# Reshaping a nanobody against a DUF11 protein

The target is an archaeal DUF11 domain-containing protein, possibly a single domain of it.

Target sequence: MYYIFTKRVAIRKETFKLKYSTDGVSEFKVLLHLKNNTNKPIKDITIIDVLPKLIQPRTNFGTLHPSGIERGDKGIRIMWKIPELVSGEERIISYEVDAQFKIIGDISLPKATVKYKNKNNRAIHISSNSAKVVSGIMVEESSPGDRPATKRR

Starting nanobody: EVQLQASGGGFVQPGGSLRLSCAASGATSIFSRMGWFRQAPGKEREFVSAIVTGGGTDHYYADSVKGRFTISRDNSKNTVYLQMNSLRAEDTATYYCAWSRFWFRRNKYDYWGQGTQVTVSS

Co-folded model of the target and the binder:
């Protein structure tokens, strides 16, 4: 018999398109699946996800709200903290993003990272898979920033 | 569906001061850009000032207002302010606030307020 898996703590990253828009902006949902497939609890869990510069989070977060959101030179860093995951437990973190595309294509999202302490109180670091968000339409910068978005009168 | 309410305009003598306010509601972005623009009769709308909201310290001013105008924000109220000092006749215009979905996007504002009149006259 051939095993290709071992029991471990794992994080998986998925993206889903929510809406196309006409100005090169699309909305996506990001899901992070953290699962403790070991037979021991893990503690002091910190999850970090990073969005590249052309992508930013919306105010819509799932049940677990971030403990911090920081804007930096490389994009936006989002942090969540979870006190503990028992054996077999899964935590799903979700949030929505807006992505600004200048051309038809995709934008790669960095891997999410997790730091936690195992049963021996040792710090362990893991990473998710990479993910992408995909545009359906190439859109140039066509609207002046100084014009009204709508004529209401 | 962002709605913007601008207020604080009025009549003032040259050298005077006014403070404009713009309150945003319905915003869905964690970080955004809010700007002030002005338009005098018969002229094109022009940029005055902008600020990134939600965090950071990024401020921007047109050359014609640097040193006289100060933009600031109160993130807890989703409100930006424009303190206008040393006002001149050429500052007379309707002042509009605007909101952009992306903090990094300078050339597109997605929603606009109705404007508030500033008149500087002797």

Numbering runs sequentially along each chain. The target's site spans strands and loops, mixing nonpolar V25, L54, I69 and I76 with polar Q56, T59 and Q100, acidic D23 and basic R71. All structures and binding effects here come from computation, not experiment.

Each design modifies the parent, the best design so far. Residues below belong to the binder unless marked as the target's.

## F31M, F104L and Y111K

Problem: F31 in CDR1 rests against target I69, R71 and I76, and F104 in CDR3 against target K53 and L54. Y111 has no stable contact. What do F31M, F104L and Y111K do to the interaction?

Solution: They greatly loosen the predicted interaction, so the parent stays. No reliable binding arrangement emerges. Lost aromatic packing may be responsible, but the substitutions cannot be judged separately.

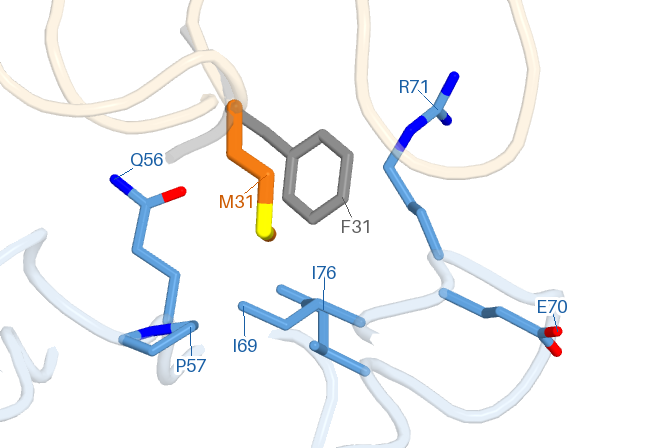
F31M overlaid on the parent's pose, old side chain gray and new orange, with target residues including I69, R71 and I76 in blue. The close-ups each come from a single predicted structure, whose polar contacts are dashed; the description keeps to bonds found in a majority of the models.

## D58E, W103F and F104W

Problem: D58 in CDR2 forms a salt bridge with target R71, which W103 in CDR3 also touches. F104 meets target K53 and L54. In which direction do D58E, W103F and F104W push binding?

Solution: Upward, by prediction, and this design becomes the parent. E58 and F103 keep those contacts with target R71. The binder shifts, and W104 lies along target L54, I55 and Q56, taking over from R105 a hydrogen bond to target Q100. Tryptophan's broad ring and NH donor plausibly help, though its contribution is not isolated.

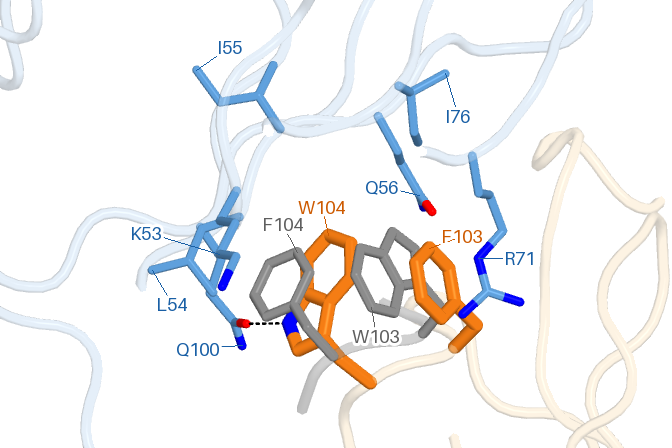
F104W and W103F with target L54, Q56, R71 and Q100.

## I30S, G56Y and W104Y

Problem: I30 in CDR1 nestles against target P57, T59 and I69, G56 in CDR2 grazes target R71, and W104 engages target L54 to Q56 and Q100. Could I30S, G56Y and W104Y give a tighter hold?

Solution: No, the predicted hold is far looser, with no dependable placement. Shrinking the packing side chains may contribute, as may adding bulk at a glycine.

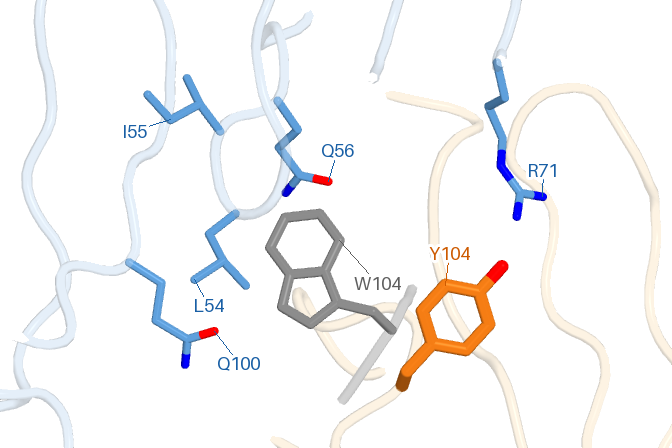
W104Y overlaid on the parent's pose, with target L54, Q56 and Q100.

## F102Y

Problem: F102 in CDR3 contacts target V25, Q56, D98, A99 and Q100. Say what F102Y does to the interaction.

Solution: It loosens the modelled interaction and is dropped. Y102 retains only target V25 and D98. The binder shifts, gaining backbone hydrogen bonds to target Q56 but losing the one between T28 and target T59. The added hydroxyl seems to fit poorly here.

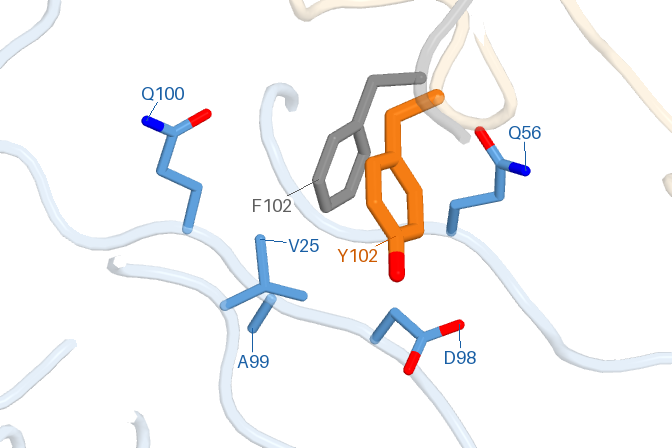
F102Y with target V25, D98 and Q100.

## R101Y

Problem: R101 in CDR3 leans on target V25 and D98, and its backbone hydrogen-bonds to target Q56. Which way does R101Y push binding?

Solution: Sharply downward in the prediction, leaving the binder's position uncertain. A rigid, neutral ring may be a poor replacement for a flexible cation near acidic target residues.

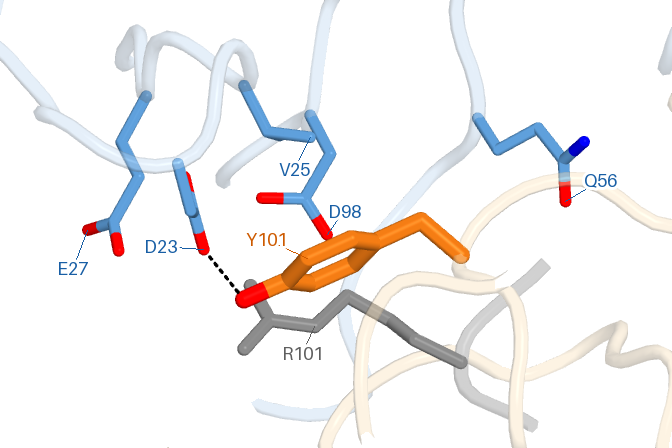
R101Y with target D23, V25, E27 and D98.

## R101H

Problem: The parent retains R101 against target V25, Q56 and D98. Could the smaller ring introduced by R101H tighten the hold?

Solution: No, a much looser hold is expected, and no convincing complex forms. Histidine is shorter than arginine and mostly uncharged, again suggesting that reach and charge matter.

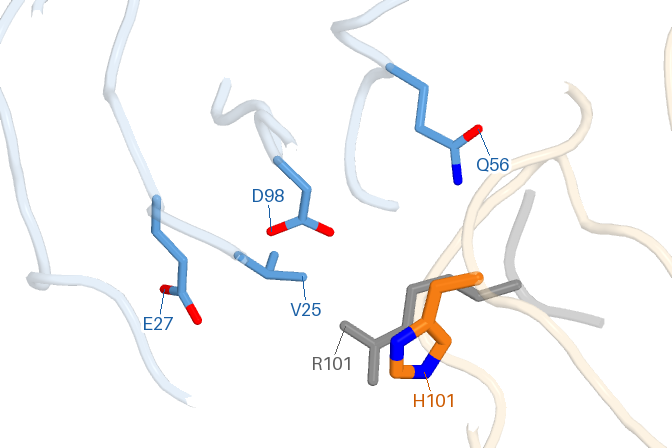
R101H with target V25, E27 and D98.

## A27N, F31Y and F102D

Problem: A27 in CDR1 brushes target T59, F31 covers target I69 to R71 and I76, and F102 meets target V25, Q56 and D98 to Q100. Say what A27N, F31Y and F102D do to the interaction.

Solution: They loosen the computed interaction severely, and placement becomes unreliable. Aspartate could sacrifice nonpolar packing and repel target D98, but the other substitutions may share the blame.

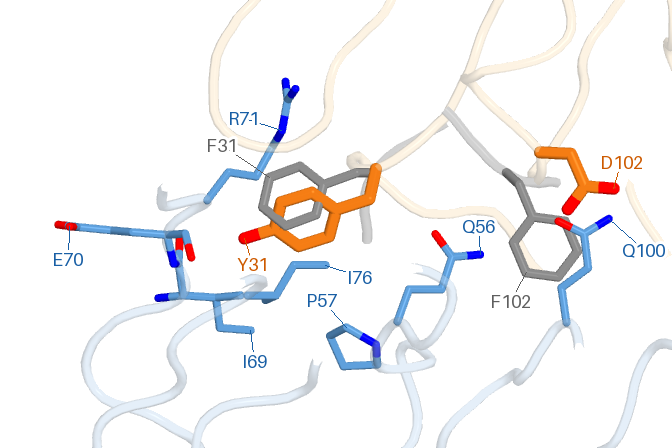
F31Y and F102D overlaid on the parent's pose, with target Q56, I69, R71 and Q100.

## F103L

Problem: F103 in CDR3 lies against target R71. In which direction does F103L push binding?

Solution: Predicted binding falls steeply, without a trustworthy bound structure. Tryptophan and phenylalanine both offer arginine a flat aromatic face, so leucine may forfeit a cation–π interaction.

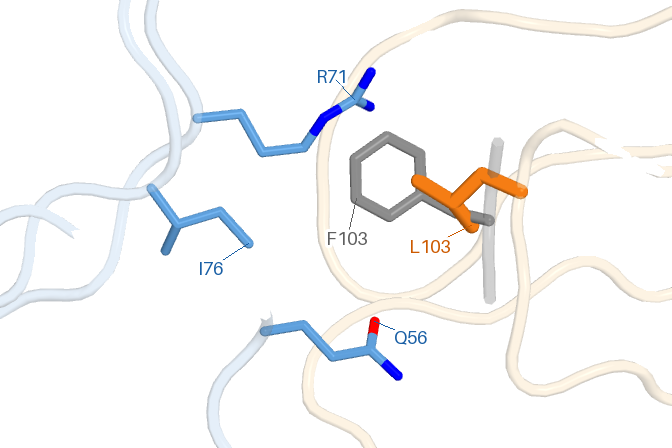
F103L overlaid on the parent's pose, with target Q56, R71 and I76.

## F102L

Problem: F102 still sits among target V25, Q56 and D98 to Q100. Could F102L give a tighter hold?

Solution: Yes, the predicted hold is tighter, making this the parent. L102 touches target V25 and Q100. I30 gains contact with target F61 and a backbone hydrogen bond to target P57, while F31's backbone replaces S29 in bonding to target Q56. A compact nonpolar side chain may let the loops settle better. Some of these CDR1 changes also accompany F102Y, so they are at most a partial explanation.

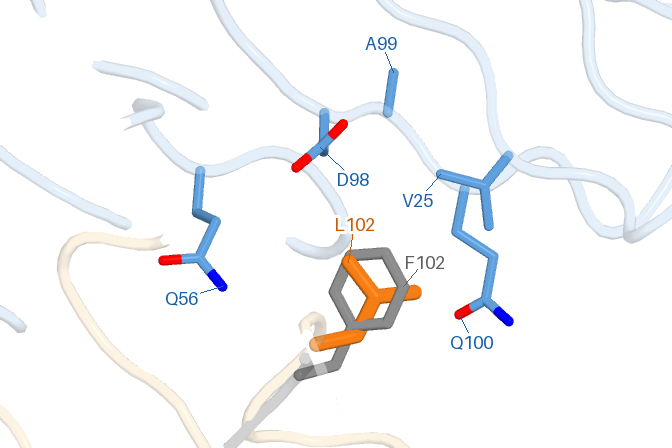
F102L with target V25, Q56 and Q100.

## N107S

Problem: N107 in CDR3 only skims target E141 and S143 to G145. Say what N107S does to the interaction.

Solution: It greatly loosens the predicted interaction, leaving no clear docking arrangement. Such faint contacts do not explain the loss.

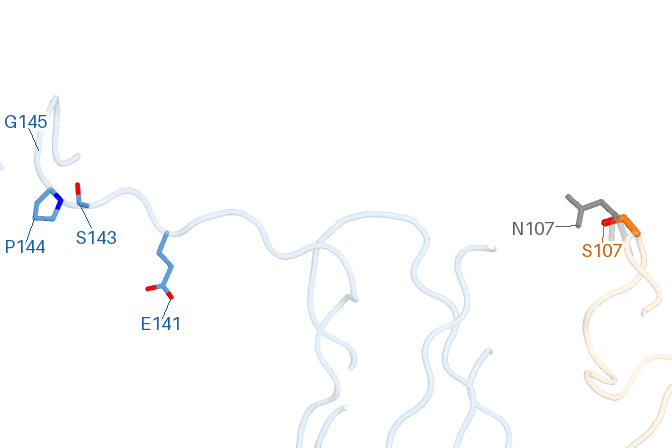
N107S with target E141, S143, P144 and G145.

## I30F

Problem: I30 fits among target P57, R58, T59, F61 and I69. Which way does I30F push binding?

Solution: Far downward in the model, which cannot place the binder reliably. The larger ring probably crowds this spot and could disrupt the backbone hydrogen bond to target P57.

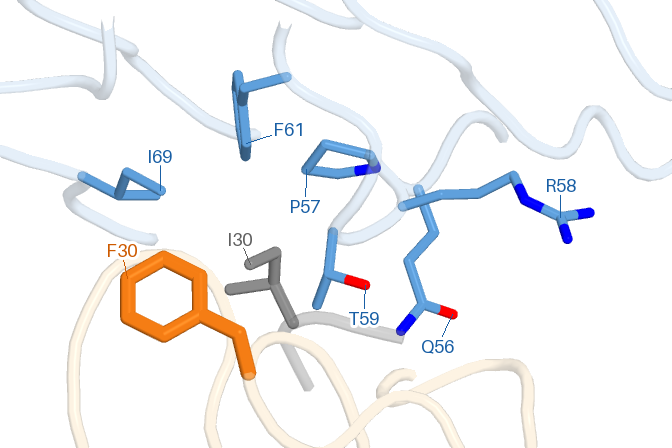
I30F with target P57, T59, F61 and I69.

## K108N

Problem: K108 in CDR3 forms a salt bridge with target D23 and touches target E141. Could K108N strengthen the hold?

Solution: No, the computed hold is far looser and the arrangement uncertain. Neutral asparagine cannot form the salt bridge, a likely cause.

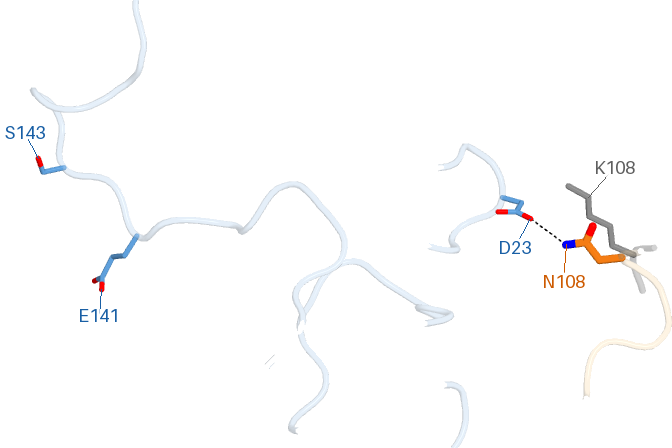
K108N with target D23, E141 and S143.

## R101N

Problem: R101 now forms a salt bridge with target D23, alongside its contacts with target V25 and Q56. What does R101N do to the interaction?

Solution: The predicted interaction becomes much looser, with no credible placement. Asparagine fares as poorly as the rings, pointing to arginine's length and charge rather than crowding alone.

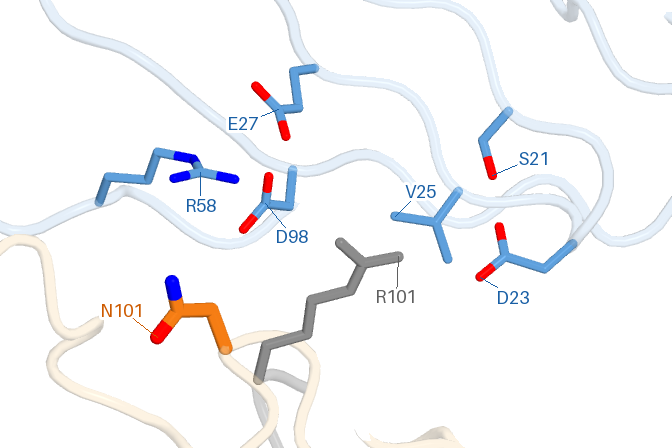
R101N with target D23, V25 and D98.

## T28D

Problem: T28 in CDR1 hydrogen-bonds to target T59, backbone to backbone. In which direction does T28D push binding?

Solution: Steeply downward, by prediction, and the binding geometry is unresolved. Aspartate has the same backbone groups, so that contact alone offers no explanation. Loop shape may change.

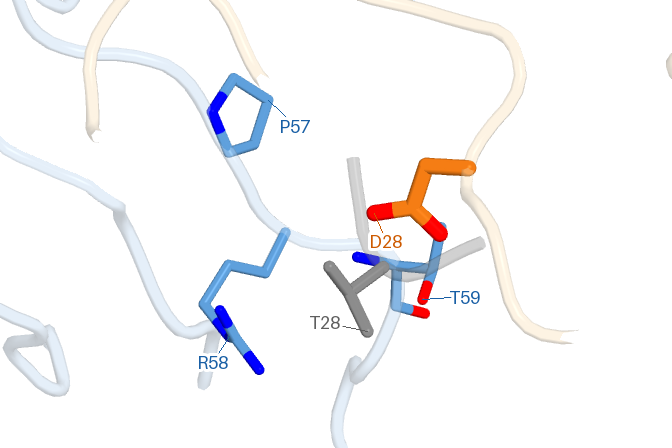
T28D overlaid on the parent's pose, with target P57, R58 and T59.

## V52S

Problem: V52 in CDR2 makes only glancing contact with target R71. Could V52S give a tighter hold?

Solution: No, a far looser hold is predicted, without a dependable complex. Direct contact explains little, though valine may support the loop around target R71.

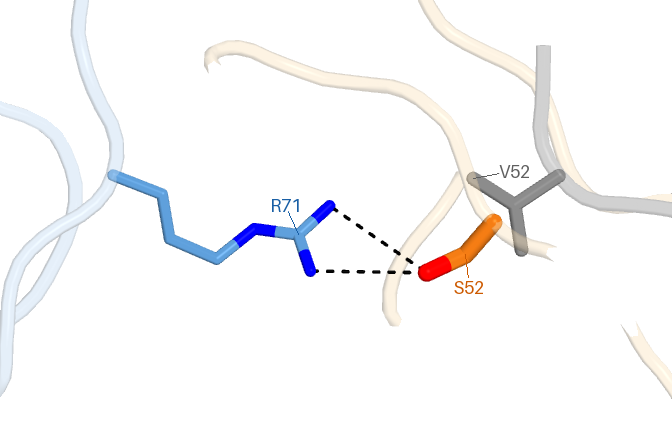
V52S with target R71.

## R33L

Problem: R33 in CDR1 forms a salt bridge with target D146, outside the main site. Say what R33L does to the interaction.

Solution: It tightens the predicted interaction, and this design becomes the parent. L33 has no persistent target contact, so contacts do not account for the gain. The salt bridge appears dispensable.

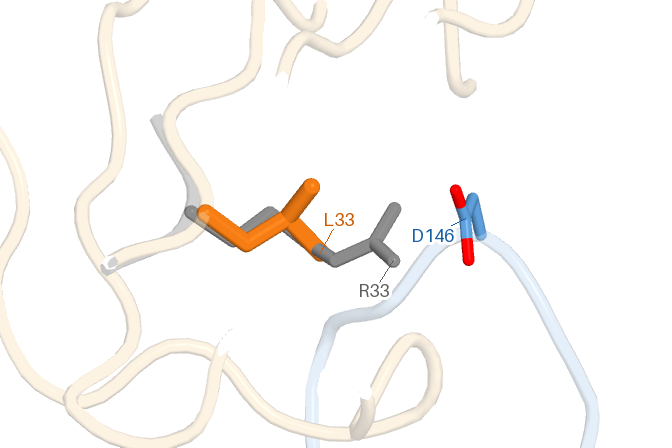
R33L with target D146.

## G55W

Problem: G55 in CDR2 hydrogen-bonds through its backbone to target R71. Which way does G55W push binding?

Solution: Strongly downward in the prediction, so the parent stays. W55 merely grazes target I69 and loses the hydrogen bond, although I30 gains contact with target R58. Glycine probably permits a turn or close approach that tryptophan cannot.

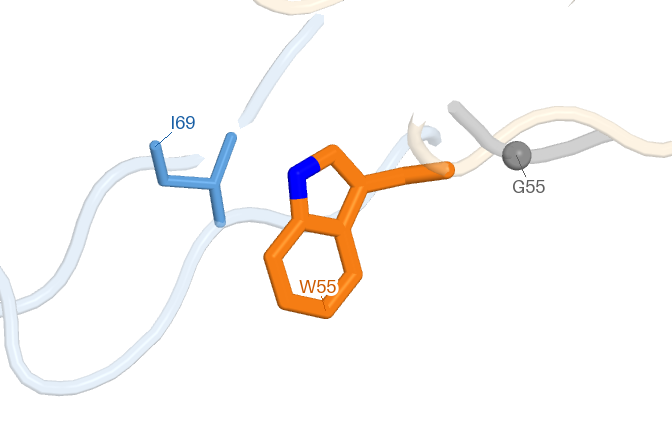
G55W with target I69.

## What the target wants from a binder

The best design carries R33L, D58E, F102L, W103F and F104W. Its predicted binding is far better than the starting nanobody's, and its interface is modelled with confidence.

Final sequence: EVQLQASGGGFVQPGGSLRLSCAASGATSIFSLMGWFRQAPGKEREFVSAIVTGGGTEHYYADSVKGRFTISRDNSKNTVYLQMNSLRAEDTATYYCAWSRLFWRRNKYDYWGQGTQVTVSS

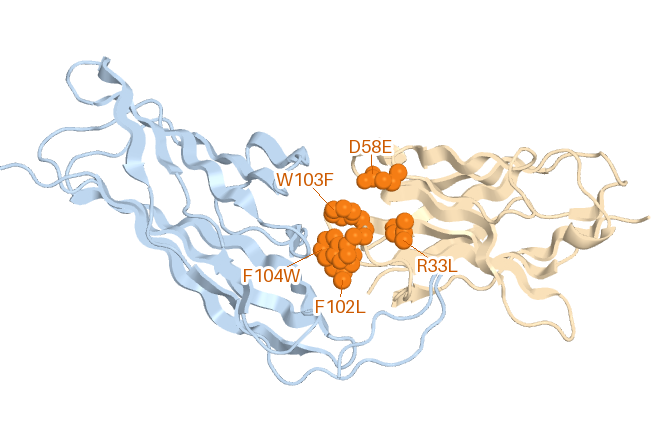
The final complex, target pale blue and binder pale orange, with side chains that differ from the start as orange spheres.

In CDR1, the predictions favor backbone hydrogen bonds from T28, I30 and F31 to target T59, P57 and Q56, respectively, with a branched nonpolar side chain at 30 and phenylalanine retained at 31. Around target R71, they favor glycine at 55, an acid at 58 and an aromatic ring at 103. CDR3 does best with arginine at 101 reaching target D23, compact leucine at 102 against target V25, and tryptophan at 104 bonding to target Q100, although tryptophan is never tested alone.

The predictions argue against extra bulk at 30 or 55, polar groups at 102, aspartate at 28, and removing positive charge at 101 or 108. They also caution against judging by contacts alone: V52 and N107 are worth keeping despite scant contact, whereas salt-bridging R33 is better replaced by leucine.